Student: What is the target, and where does the binder sit?

Tutor: It is a bacterial HEPN domain-containing protein. The site centres on its exposed strands and the loop between them.

Student: Here is the target: MDLYNKQFELRQETPAYWHNKSHDLLVSARTLWKAMNNERELEINCWSTYKMLMGMSLELLFKAHCVGAGVSFGATHDLVSLAKTANFTTSKEENGILNVLSEYIIWDGRYPTPKKPQHLENHWRNQNKVLNDKKNLGSLTVQVSNNKLDFENLLPFWRKYSDLFMDRYN

And the starting 78-residue minibinder: MSLEETLKEVRRLGQEMVGEPNIIIVPNNDKKPQRALHFMPDGSVEPLVDGVPVDMSDEEVLELAEEILEKLREAKAQ

Modelled complex:
């Protein structure tokens, strides 16, 4: 009996199963975010894992759109590419956020270093550009961390694509 | 002033003037590579070049911190 092949195909081809997994990851990230806000040690130790979970949630959401539209996608963690494959146009600001989160999925959420030194440099430059706001102070520039990756600010972004998914494929 | 004393004063003045504990101070916006000091809430200080953490010698950090301190004092006087 080829029960496992049939179950594999069902899980691979059912858009709602991909969306369900995306939502599970979102709930996990929210749970971690709440814990991080209540304990300083968790804020420090869990920040990179939280970003990885948010990135993975968006990855599965874009893949759910691809499955719903019958569009093939590679084994990739590149969120900007996945959004494009799902036929979405993302702003420059959105692409910056997605590129940062992609690096947390690929390595920074689970490994101390990427595969090549250039990836480390590119990630740090992009993170600085995206996650810091600049202000002038006399002849100096001061950069201040922004809150773009806080759960409250990523949730509306996730909900935007989740609502579209529900309208189109549920 | 010693390196430690200079960094402490840069931190105090920079954080006070900005009102935030987590700041990156870039004294030279018009030239690359851009050197900076990142003052974090836990008290650590990290030198950066074009936003990338780097190892700098104590002498290099002191020169950068002195440049920043001078410019912070000028900005506060205005």
């Amino acid at each position: 009996m080829d029960l496992y092949n049939k179950q594999f195909e069902l899980r691979q081809e059912t858009p709602a199963y991909w969306h369900n997994k995306s939502h599970d990851l979102l709930v996990s990230a929210r749970t971690l975010w709440k814990a991080m806000n209540n304990e300083r040690e968790l804020e420090i130790n869990c920040w990179s894992t939280y970003k990885m979970l948010m990135g993975m949630s968006l990855e599965l959401l874009f893949k759910a759109h691809c499955v719903g539209a019958g569009v093939s996608f590679g084994a990739t963690h590149d969120l900007v590419s996945l959004a494009k494959t799902a036929n979405f146009t993302t702003s420059k600001e959105e692409n910056g956020i997605l590129n940062v989160l992609s690096e947390y999925i690929i390595w920074d959420g689970r490994y101390p270093t990427p595969k090549k030194p250039q990836h480390l440099e590119n990630h740090w430059r992009n993170q600085n550009k995206v996650l810091n706001d600049k202000k002038n102070l006399g002849s100096l520039t001061v950069q201040v961390s922004n809150n773009k990756l806080d759960f409250e600010n990523l949730l509306p972004f996730w909900r935007k694509y989740s609502d579209l998914f529900m309208d189109r494929y549920n | 002033m010693s390196l430690e004393e200079t960094l402490k004063e840069v931190r105090r003045l920079g954080q006070e003037m900005v009102g935030e504990p987590n700041i990156i101070i870039v004294p030279n916006n018009d030239k690359k590579p851009q050197r900076a000091l990142h003052f974090m809430p836990d008290g650590s200080v990290e030198p950066l070049v074009d936003g990338v953490p780097v190892d700098m010698s104590d002498e290099e950090v002191l020169e950068l911190a002195e440049e920043i301190l001078e410019k912070l004092r000028e900005a506060k006087a205005q």

What holds them together?

Tutor: The binder's first strand pairs with target T141 and Q143, while its helices cover target L137 and L140. Residues numbered above 120 are always the target's. All structures and binding outcomes here come from computation, not experiment.

Student: Is the E20M/P27M/L72F mutant predicted to bind more tightly than the start?

Tutor: No, less tightly. M20 keeps the V144 contact, M27 settles against L140, and F72 reaches L137 as well as L140. However, binder D50 loses its hydrogen bond to R125, which may offset the added nonpolar contact. The start stays.

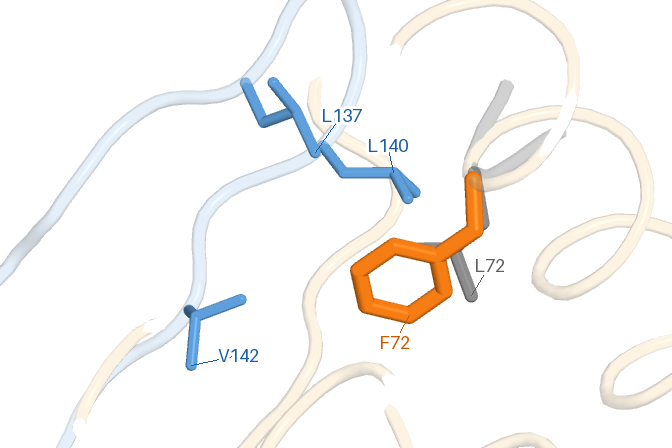
L72F beside target L137, L140 and V142, with the old side chain gray, the new one orange and target residues blue. Dashes in these pictures mark polar contacts in a single prediction; some don't hold up in repeat predictions, and the text doesn't count them.

Student: I23H/V52H/A75M: keep or toss?

Tutor: Toss; predicted binding worsens sharply. The original residues touch V142, E121/W124 and L137, respectively, but the mutant cannot be placed reliably. Polar histidines or the longer methionine may fit poorly there.

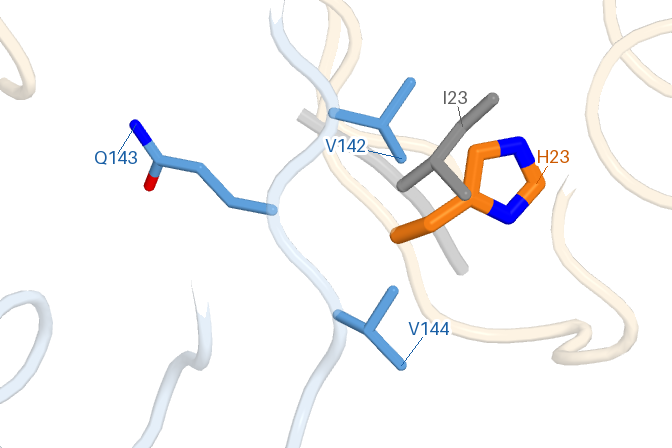
I23H beside target V142, Q143 and V144.

Student: Evaluate the effect of M17F/N29S/K71P on affinity.

Tutor: No discernible effect is predicted, so the start stays. F17, on the first helix, adds V142 to methionine's L137 contact. P71 touches L140 as lysine does, and loop position 29 stays off the target.

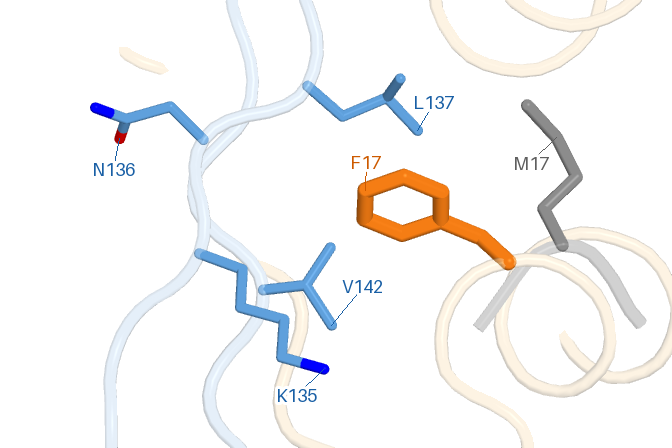
M17F with target K135, N136, L137 and V142.

Student: Does E20N/I25S/P41L bind more tightly?

Tutor: Yes, in the prediction, and it becomes the best design so far. N20 trades contact with V144 for backbone and side-chain hydrogen bonds to S145. S25 gives up isoleucine's contacts with L140 and V142 and pairs its backbone with T141. The strand shifts by one residue: I23 now pairs with Q143, and I24 covers L140 and V142.

Binder L41, in a loop, also reaches target I44 and W47, nonpolar helix residues that proline leaves unused. These gains seem to outweigh losing the D50 hydrogen bond, though their shares are unknown.

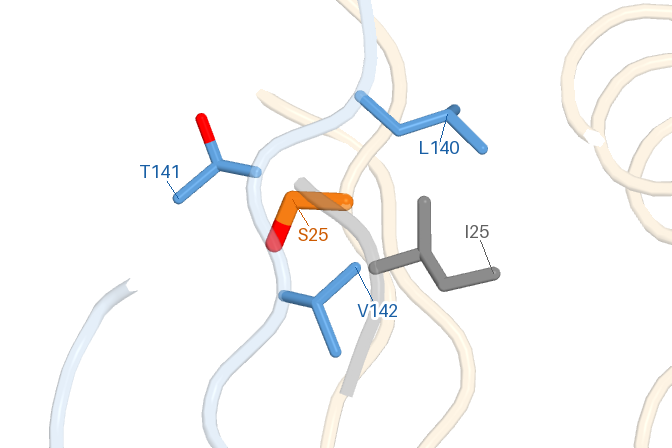
I25S beside target L140, T141 and V142.

Student: Keep or toss N22Q/E66K?

Tutor: Keep; modelled binding improves, and we build on it. Strand residue Q22 retains the backbone pairing with Q143 but rests against N132 and S145, where asparagine makes hydrogen bonds. Position 66, on the second helix, has no steady contact either way. The contacts don't clearly explain the gain.

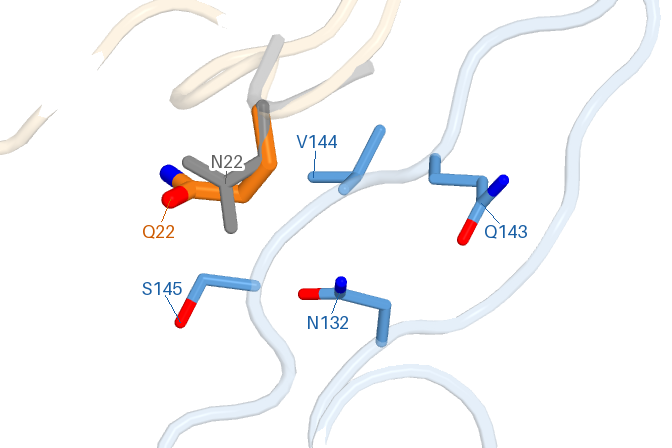
N22Q among target N132, Q143, V144 and S145.

Student: What does I23F/L41H/L48G do to affinity?

Tutor: Predicted affinity hardly moves, so we don't adopt it. F23 still pairs with Q143 and also touches N128. H41 keeps leucine's contacts with target R40, E43, I44 and W47, adding a hydrogen bond to E43's backbone. Binder G48 loses W124, while G51 gains a hydrogen bond to N128. Gains and losses may cancel.

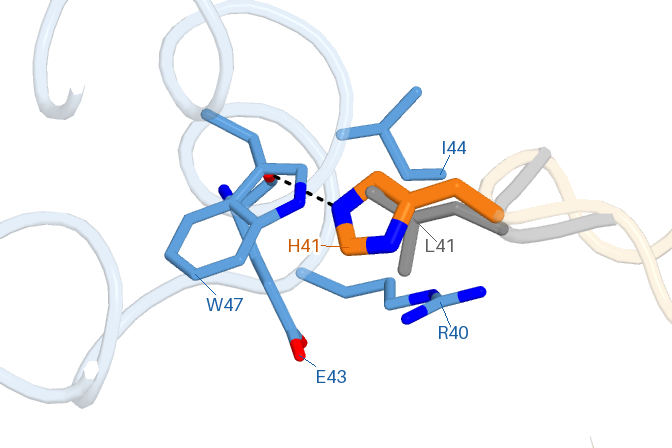
L41H with target R40, E43, I44 and W47.

Student: Does V18D/L41P bind more tightly than the best design so far?

Tutor: No, far less tightly in the model. On the first helix, D18 swaps valine's contacts with L137 and V144 for a salt bridge to K135, probably poor compensation in a nonpolar patch. P41 lets go of the target's helix, and N20's pairing with S145 disappears.

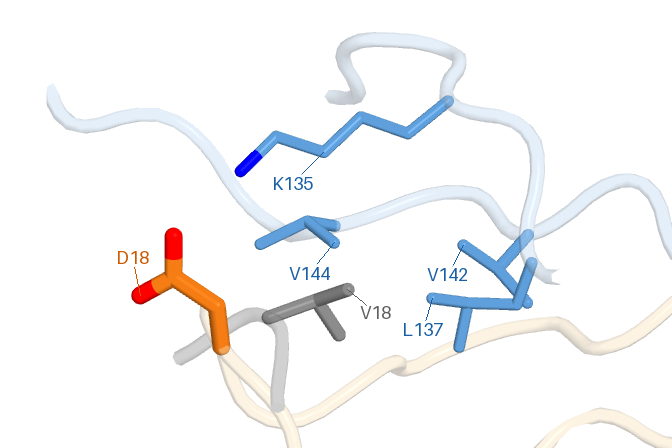
V18D near target K135, L137, V142 and V144.

Student: Should we keep G51I/K71S/L72M?

Tutor: Toss it; predicted binding is much worse, with no dependable arrangement of the complex. Loop residue G51 grazes W124 beforehand, and K71 and L72 lie against L140. Isoleucine may strain a loop that needs glycine's flexibility, but the L140 contacts could also be responsible.

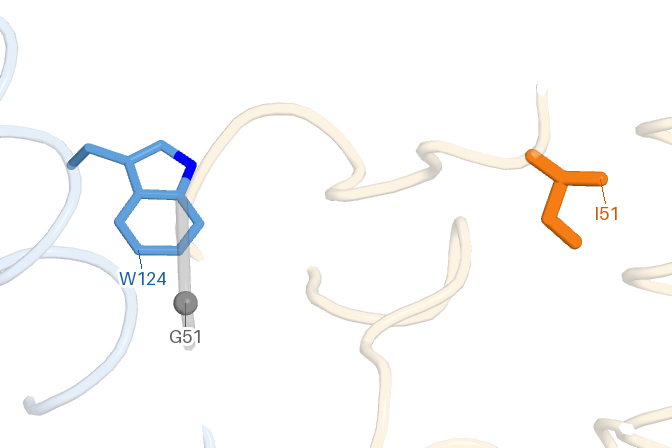
G51I near target W124, with the variant laid onto the earlier design's pose.

Student: Evaluate Q22N/A36G/L41P.

Tutor: Computed affinity decreases, so it is dropped. N22 regains a hydrogen bond to N132 but loses S145, and position 36 remains off the target. P41 only brushes target I44, again suggesting that proline cannot fill leucine's place. New contacts from binder H38 and G51 to W124 don't make up the difference.

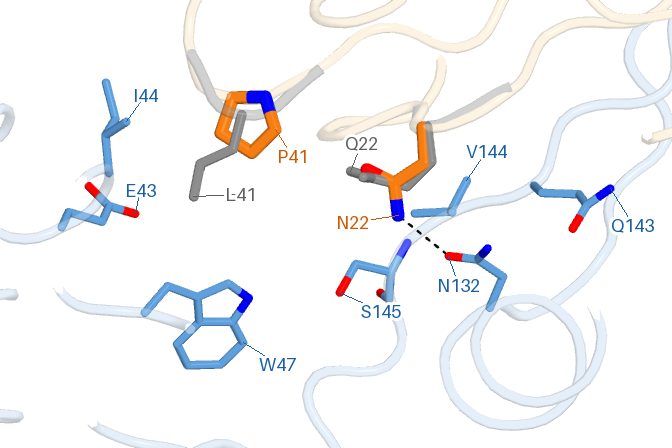
Q22N and L41P with target E43, I44, W47, N132, Q143, V144 and S145.

Student: Is I23F/I24V/S25A a tighter binder?

Tutor: No, it is predicted to be far weaker. The strand slips back to its starting alignment. F23 moves from Q143 to V142, V24 leaves L140 and V142 to pair with Q143, and V26 takes over T141 from position 25. N20 loses its S145 pairing. Since F23 is tolerated in an earlier mutant, I suspect the other replacements or the combination.

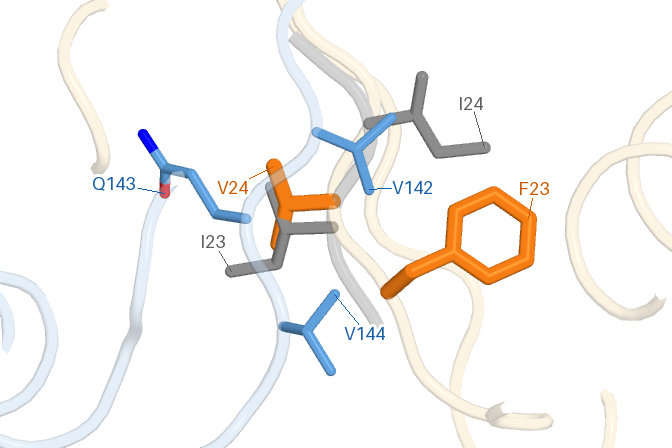
I23F and I24V beside target V142, Q143 and V144, with the old binder laid onto the new pose.

Student: N20F/H38K/A75V: keep or toss?

Tutor: Toss; modelled binding falls steeply. F20 merely skims V144 and S145, losing asparagine's backbone pairing. Binder K38 loses histidine's faint contact with W124, and L48 leaves that residue too. V75 still touches L137. Fraying at the start of the strand is a plausible cause.

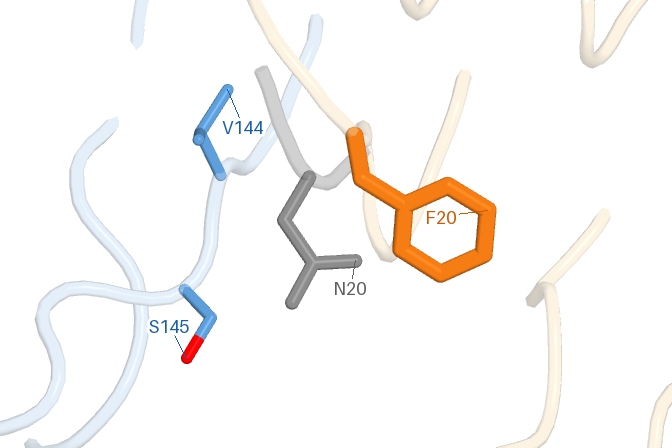
N20F next to target V144 and S145.

Student: How does G14A/K32N/L72I affect affinity?

Tutor: Predicted affinity increases, making this the best design so far. I72 covers L137 as well as L140, A14 edges up to L137, and V18 gains K135 and V142. Position 32 stays clear of the target. Alanine may steady the first helix, and isoleucine may fit snugly. F72 reaches the same leucines in a weaker mutant, so touching them doesn't guarantee a gain.

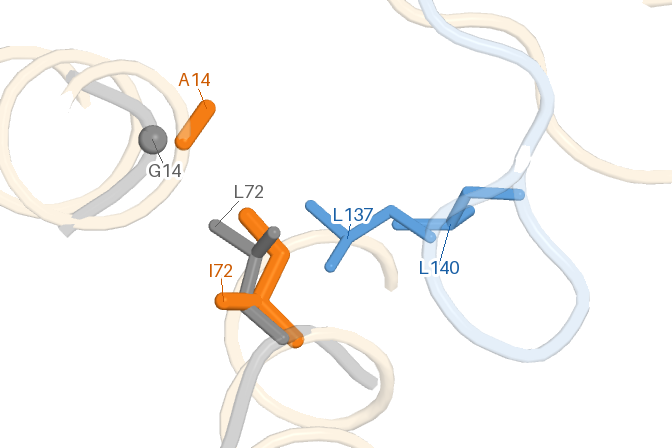
L72I and G14A with target L137 and L140.

Student: Does M17Q/P21E/G51L tighten binding?

Tutor: No, the prediction is much weaker, and the binder's position becomes uncertain. Beforehand, M17 rests on L137, P21 lightly touches V142 through V144, and G51 makes no steady contact. Glutamine's polarity may suit L137 poorly, and replacing proline or glycine may reshape the loops.

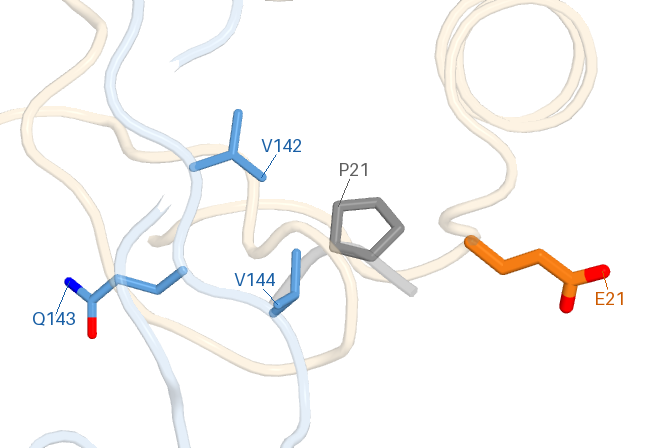
P21E near target V142, Q143 and V144, with the variant laid onto the earlier design's pose.

Student: Keep or toss I24L/I68R/A75T?

Tutor: Toss; computed binding is far worse. L24 still contacts L140 and V142, R68 still meets L140, and T75 adds G138 to L137. But V18 loses K135 and L137. Putting arginine's charge beside L140 probably costs something, though this mutant doesn't isolate it.

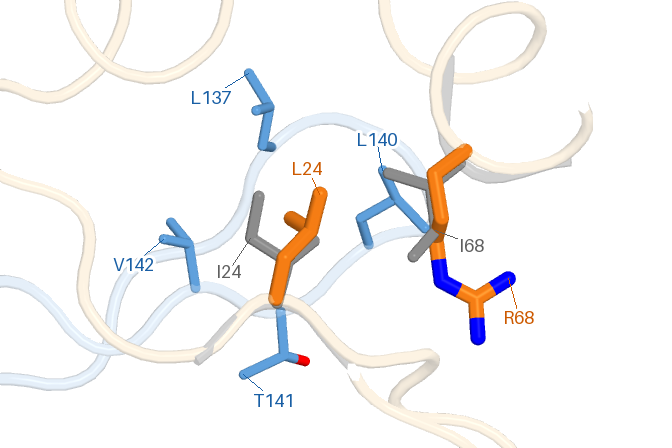
I24L and I68R with target L137, L140, T141 and V142.

Student: Evaluate R12K/N28D.

Tutor: Predicted affinity is essentially unchanged, so we leave them out. Neither helix position 12 nor loop position 28 holds the target before or after, and losing P27's contact with S139 seems to matter little.

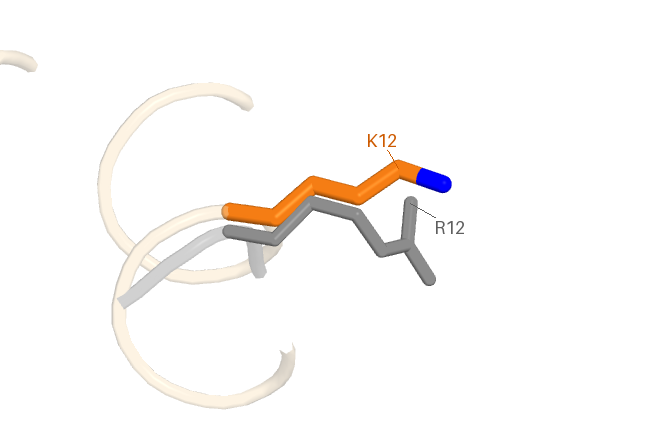
R12K, with no target residue close enough to be drawn.

Student: Which design is best overall?

Tutor: The one combining E20N/I25S/P41L, N22Q/E66K and G14A/K32N/L72I. Its modelled interface is confident, and its predicted binding is far better than the start's, although binder R11 lies near the like-charged target R40.

Its sequence is: MSLEETLKEVRRLAQEMVGNPQIISVPNNDKNPQRALHFMLDGSVEPLVDGVPVDMSDEEVLELAKEILEKIREAKAQ

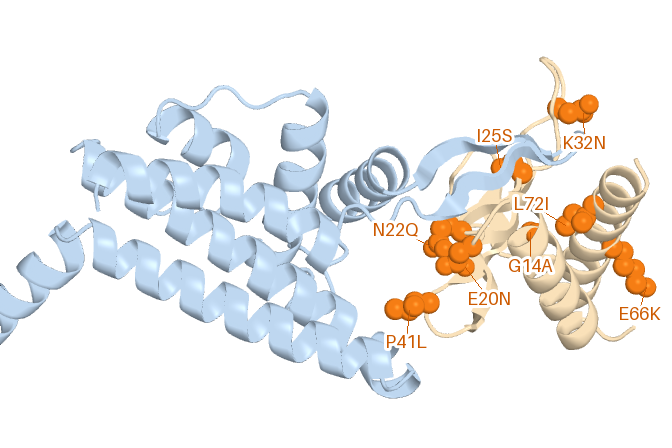
The final complex, with the target pale blue, the binder pale orange and side chains that differ from the start as orange spheres.

Student: So what does this target want from a binder?

Tutor: The predictions favor backbone pairing with S145, Q143 and T141 through binder N20, Q22, I23 and S25, with small polar residues at 20 and 25. They favor nonpolar side chains at 17, 18, 24, 68 and 72, plus a small alanine at 75, to cover L137, L140 and V142. Position 41 should reach target I44 and W47, as leucine or histidine does.

They argue against charge at 18 or 68, proline at 41, bulk at 20 or 51, and changes that shift the strand back. Each replacement comes with others, so these preferences remain inferences.